# Tuning a minibinder against a Streptomyces ANTAR domain-containing protein

Target, an ANTAR domain-containing protein from Streptomyces: MIGREEQAPHEQLTALQEEVEHLRRALVSHAVIDQAIGVVVTVGRLRPEQGWAALKHMSQHTNIKLREVARCLVEWPARGRLPEVIRRALPAAVEHARTGAGADGREDEREVRCGRPG

Starting minibinder, 88 residues: GLVEEAKKLVEEIKRKKAEGASEEEFKELLGRALKIMAQFAAKLPKLSREEKEEAIKIHEEVLKSFELNPLQRMVFKEGIEMLKESLQ

A model of the two together, with the target as the first chain:
Amino acid sequence: MIGREEQAPHEQLTALQEEVEHLRRALVSHAVIDQAIGVVVTVGRLRPEQGWAALKHMSQHTNIKLREVARCLVEWPARGRLPEVIRRALPAAVEHARTGAGADGREDEREVRCGRPG
Amino acid sequence: GLVEEAKKLVEEIKRKKAEGASEEEFKELLGRALKIMAQFAAKLPKLSREEKEEAIKIHEEVLKSFELNPLQRMVFKEGIEMLKESLQ
């Protein structure tokens, strides 16, 4: 009955298996993000580096998690549906990314504080 | 990688067209094609010249394989233009 404490190696295997699953989910999330960037840059005629800014803008202004915004955008061309809140945010996000993608980085005040290493 | 994934999709599309696949099957294939095309656009700076050339052929093959609505057509056409511009 009491021998389960002797299963430390099996507990390490389980923990490793869970870590692999977390990494797998992270990889799927990156694929969805990349796909959403692709949709936004093609629809908005943006450069790939501008697509990330558009995605973040939508997530911030809708209070919808970035991954969920991305999923909606990825499904949009195939299914023809985009949630109204995201559809409304898209034009402003594209405009923000187009006009400020390179300039917004220079207007960020964080670098001036020298607290940001990169 | 992505080019290999896209080539497998093109082969599957051709096979399903020959078999007379259902409308639902074509919608799923198109959805997968749109996702792969989006990935090409997102990864554009990291693609080699050879990968870009293959991607263009793949986009063109997919474009002629489906009846696309205006949004879908724009996505594929803009994807092709982005690839061509990055080559020259």

The site was a mostly helical surface formed by two stretches of the target, from D34 to P48 and from V74 to A78. Binder helix 2 lay across target D34, Q35, I37 and G38, helix 4 met target T42, V43, R45 and W76, and both reached target P77.

All structures and binding effects here were computed rather than measured. Each round mutated the template, meaning the best design so far, and was judged against it.

## Round 1: K35E

The predicted outcome of K35E was a large loss of binding. On binder helix 2, K35 had rested against target Q35 and V74 and formed a salt bridge with target E75. The variant could not be placed reliably, but repulsion between the new glutamate and target E75 may have contributed. The starting design remained the template.

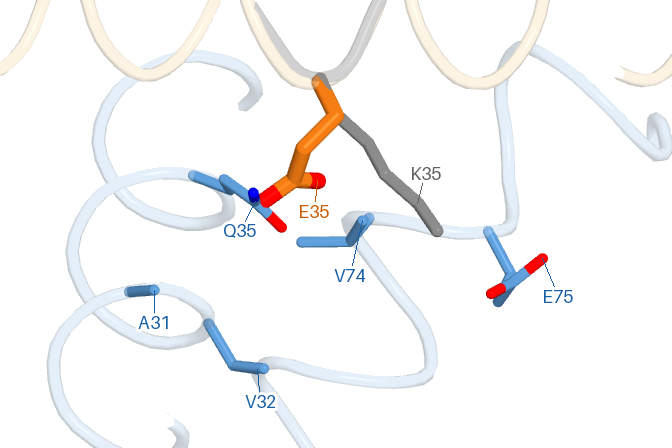
K35E overlaid on the template's pose near target Q35, V74 and E75, with the old side chain gray, the new one orange and target residues blue. Only one of the repeated predictions is pictured each time, with dashes for its possible hydrogen bonds; the text goes by what most predictions agree on, which may be fewer bonds.

## Round 2: A42V and L71Q

With A42V and L71Q made, binding was expected to be far poorer. Binder A42, on helix 2, had sat against target D34 and I37, and binder L71, on helix 4, against target W76 and P77. No dependable bound arrangement emerged. Branched valine may have crowded its neighbours, or polar glutamine may have suited the two rings poorly. Neither mutation was kept.

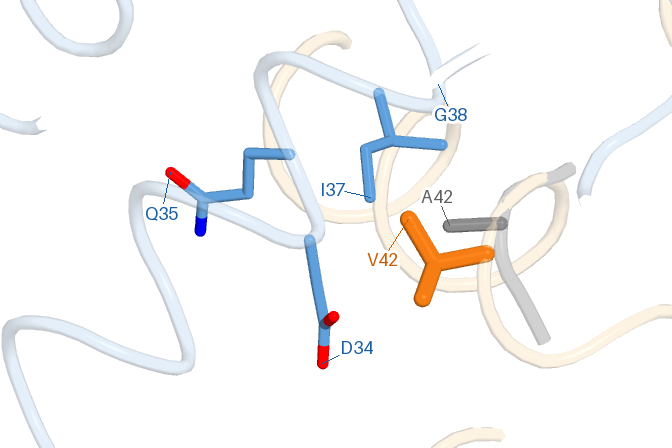
A42V overlaid on the template's pose, with target D34, Q35, I37 and G38.

## Round 3: A42S and L71F

As far as predicted binding went, A42S with L71F was highly beneficial. Serine kept alanine's packing and added hydrogen bonds to the backbone and side chain of target D34. Phenylalanine still covered target W76 and P77 and also reached target V43. Elsewhere, binder M82 gained contact with target T42, while binder M74 lost target V43.

A small hydroxyl suits an aspartate, and an aromatic ring suits a nonpolar patch, but this round could not divide the credit. The double mutant became the template.

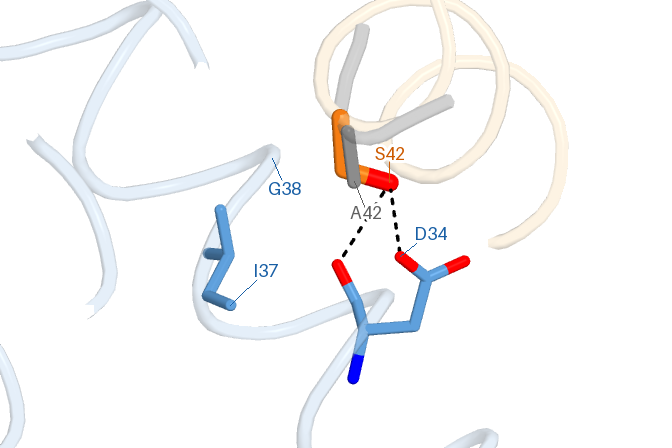
A42S beside target D34, I37 and G38.

## Round 4: K43N

Against the template, K43N was predicted to leave a much poorer binder. K43, on binder helix 2, had only grazed target D34, whereas asparagine formed a hydrogen bond with it. That bond apparently could not make up for losing a positive charge near the aspartate, and asparagine also tends to destabilize helices. Lysine stayed.

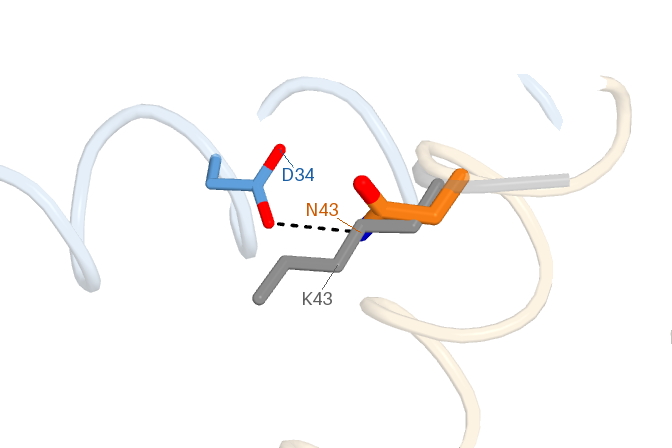
K43N beside target D34.

## Round 5: K35Y

K35Y rendered the binder far less potent in the predictions. Binder K35 still lay against target Q35 and V74 in this template, though without its earlier salt bridge. The variant had no trustworthy placement, so a poor fit of the bulky ring where a slender, charged chain had been was only an inference. The mutation was dropped.

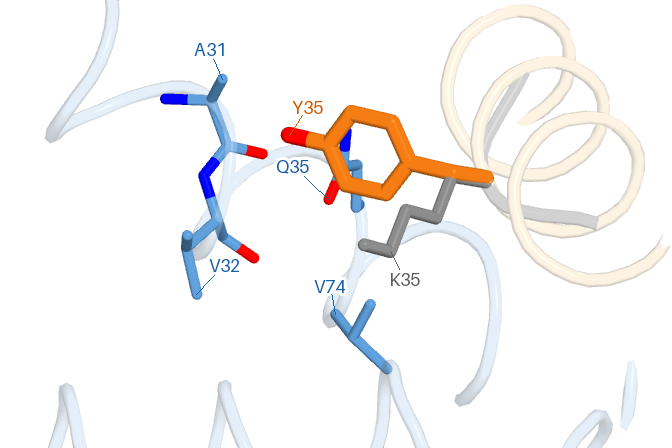
K35Y overlaid on the template's pose, with target A31, V32, Q35 and V74.

## Round 6: K43R

Binding-wise, the K43R variant was predicted to be improved. Arginine turned lysine's glancing contact with target D34 into a salt bridge. Together with round 4, this suggested that the position benefited from a positive charge, which arginine's longer reach and broad guanidinium group presented better. K43R was carried forward.

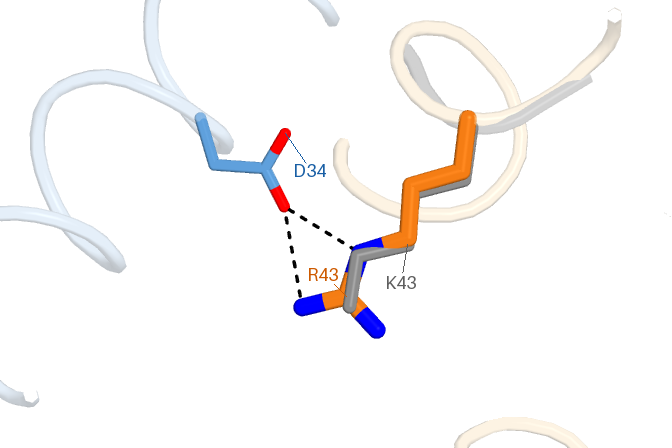
K43R beside target D34.

## Round 7: M82V

The computed outcome of M82V was a loss of binding. M82, on binder helix 4, had leaned on target T42, while valine made no lasting contact with the target. The shorter side chain probably could not span the gap, and methionine was retained.

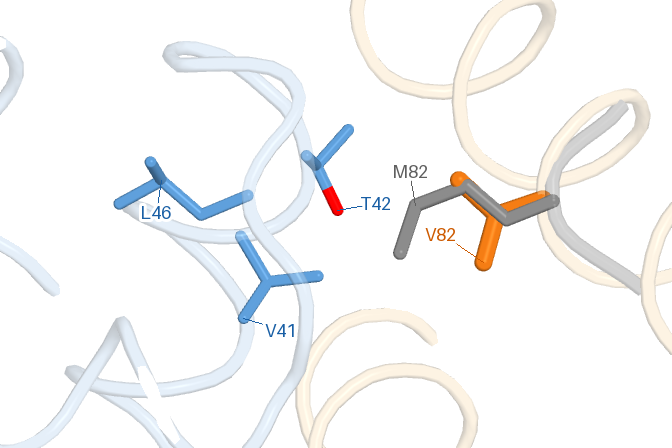
M82V with target V41, T42 and L46.

## Round 8: A41G

With A41G made, binding was expected to be much poorer. A41, on binder helix 2, had nestled against target G38, where the absence of a side chain lets a methyl group approach closely. The variant gave no convincing complex. Glycine plausibly left a gap and loosened the helix as well, and the template kept alanine.

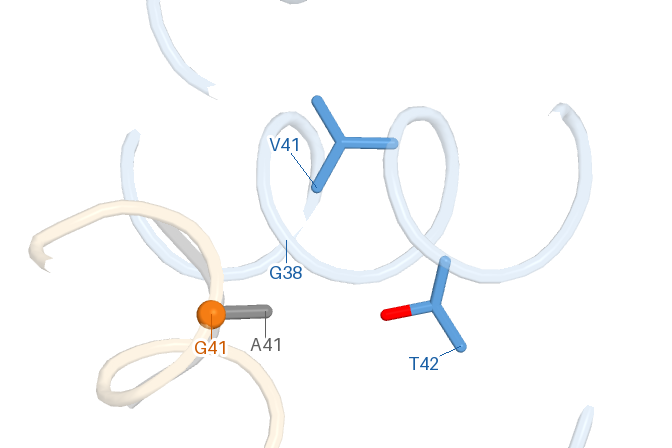
A41G overlaid on the template's pose, with target G38, V41 and T42.

## Round 9: F71W

As far as modelled binding went, F71W was strongly detrimental. Binder F71 had fitted against target V43, W76 and P77, but the tryptophan variant could not be positioned with confidence. The double ring may have been too large for this nonpolar patch. Phenylalanine stayed.

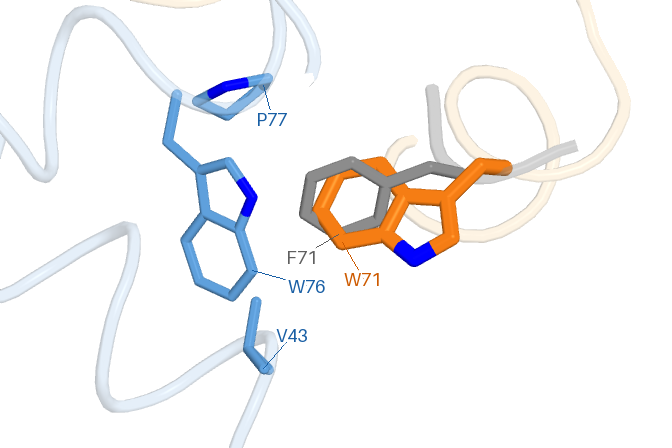
F71W overlaid on the template's pose, with target V43, W76 and P77.

## Round 10: V75L

Against the template, V75L was predicted to give a better binder. V75, on binder helix 4, had scarcely reached target T42, whereas leucine packed against both target T42 and P77. The longer, helix-friendly side chain seemed to fill that space well enough to outweigh a lost contact between binder L44 and target P48. V75L joined the template.

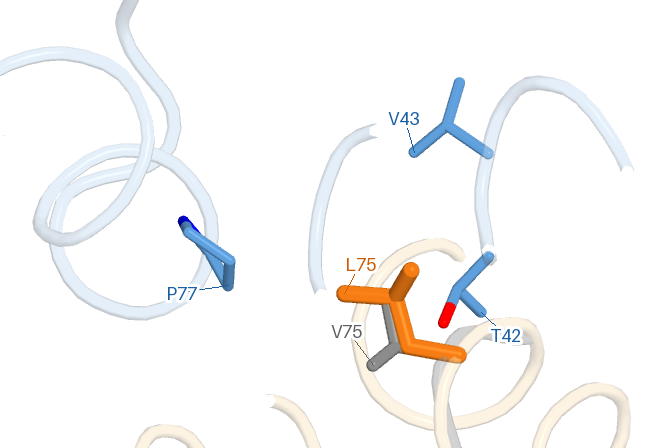
V75L with target T42, V43 and P77.

## Round 11: E85G

E85G rendered the binder neither more nor less potent in the predictions. E85, near the end of binder helix 4, had formed a salt bridge with target R45, and glycine held no stable contact. The bridge may have been worth little because binder E78 already paired with the same arginine. The template was unchanged.

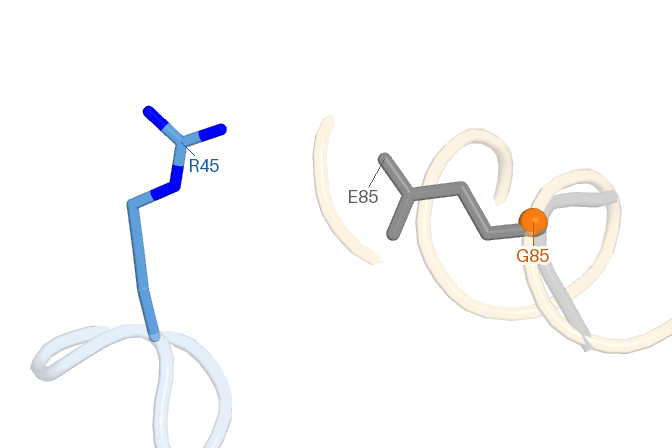
E85G beside target R45.

## Round 12: L34K and K35M

Binding-wise, the variant with L34K and K35M was predicted to be severely impaired. On binder helix 2, L34 had covered target P77 and A78, and K35 had touched target Q35 and V74. No reliable binding mode was found. Putting a charge on a nonpolar contact could have been costly, as could removing the neighbouring one. Both mutations were discarded.

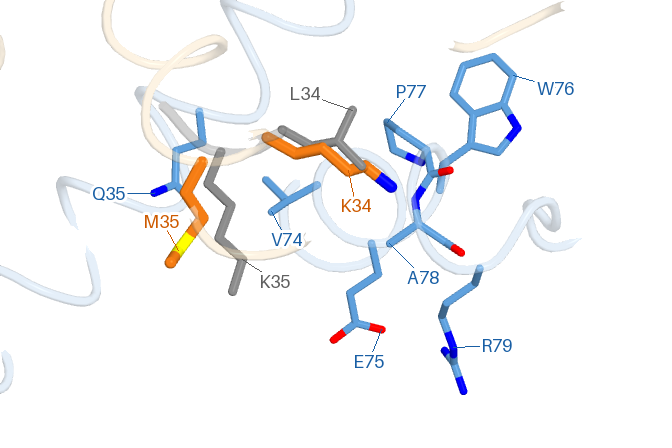
L34K and K35M overlaid on the template's pose, with target Q35 and V74 through R79.

## Round 13: S42A and E78N

The predicted outcome of S42A with E78N was no real change in binding. Alanine still touched target D34 and I37 but lacked serine's hydrogen bonds. On binder helix 4, N78 gave up the salt bridge to target R45 while staying against it, and exchanged packing on target T42 for a hydrogen bond to its backbone. Binder M37 also gained contact with target T42.

Either the gains offset the losses, or the lost bonds had mattered little. The template kept S42 and E78.

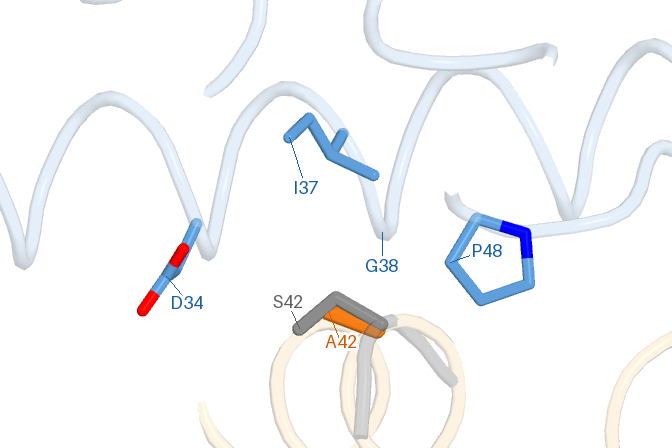
S42A with target D34, I37, G38 and P48.

## Round 14: P45E

With P45E made, binding was expected to be comparable. Like the proline on binder helix 2, glutamate rested on target P48. It added a salt bridge with target R47 but also came close to the negatively charged target E49, so attraction and repulsion may have cancelled. Proline was retained.

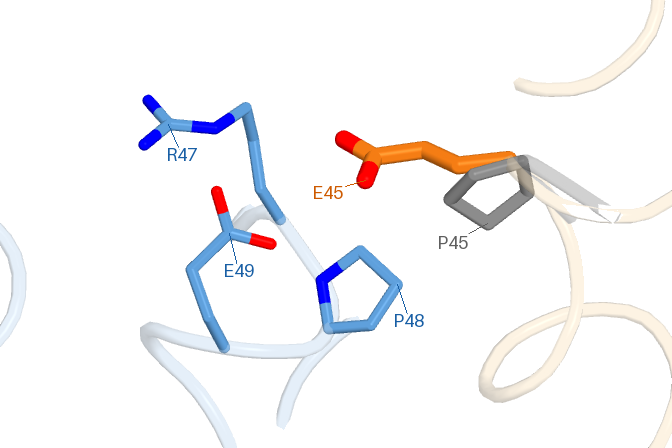
P45E with target R47, P48 and E49.

## Round 15: K35E and S42A

As far as computed binding went, K35E with S42A was highly detrimental. Binder E35 kept contact with target Q35 but lost target V74, and binder A42 touched only target I37. The salt bridge from binder R43 to target D34 disappeared, as did the packing of binder M82 on target T42.

K35E was the likelier cause, since it had sharply lowered predicted binding by itself in round 1, although S42A may have added to the loss. Neither was kept.

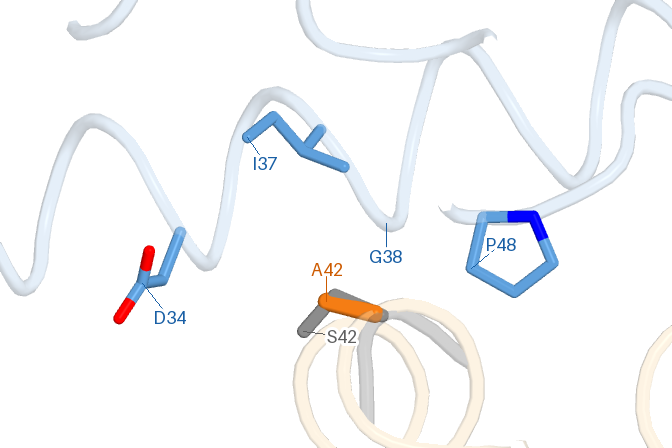
S42A beside target D34, I37, G38 and P48.

## Round 16: S42N and M82Y

Against the template, S42N with M82Y was predicted to leave a far poorer binder. Binder S42 had hydrogen-bonded to target D34 and touched target I37, while binder M82 had met target T42. The variant settled into no credible pose. Both replacements were bulkier, so crowding at either position was possible, and the template stood.

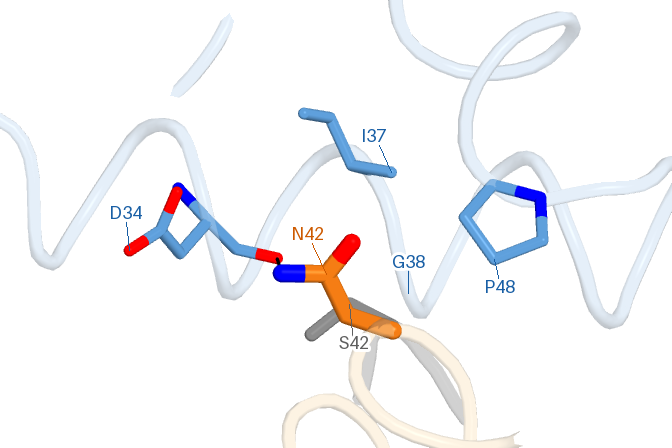
S42N overlaid on the template's pose, with target D34, I37, G38 and P48.

## The final design

The best design overall was the template from round 10: GLVEEAKKLVEEIKRKKAEGASEEEFKELLGRALKIMAQFASRLPKLSREEKEEAIKIHEEVLKSFELNPFQRMLFKEGIEMLKESLQ

It carried A42S, K43R, L71F and V75L. Its interface was modelled with confidence, and its predicted binding was far better than that of the starting design.

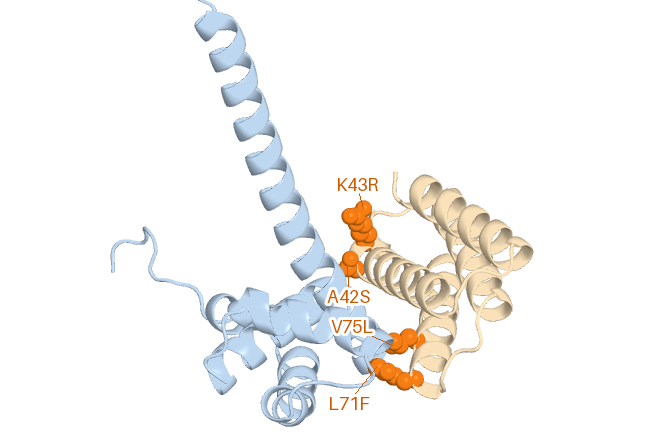
The final complex, with the target pale blue, the binder pale orange and the side chains changed by A42S, K43R, L71F and V75L as orange spheres.

## What this target wants from a binder

On binder helix 2, the predictions favored small side chains facing target D34, I37 and G38: alanine at 41 and serine at 42, where alanine was also tolerated alongside E78N. Around them, they favored positive residues, with lysine at 35 against target Q35 and V74, and arginine at 43 paired with target D34. Binder L34 supplied nonpolar contact with target P77 and A78, though it was never tested alone.

On binder helix 4, they favored hydrophobic side chains sized to reach target T42, V43, W76 and P77: phenylalanine at 71, which arrived together with S42, leucine at 75 and methionine at 82. Salt bridges at the rim, to target R45 and R47, appeared to matter less.

The predictions argued against glutamate or tyrosine at binder position 35, glycine at 41, asparagine at 43, tryptophan at 71 and valine at 82. Larger residues at 42, lysine at 34, methionine at 35, glutamine at 71 and tyrosine at 82 were also disfavored, although that evidence came only from paired mutations.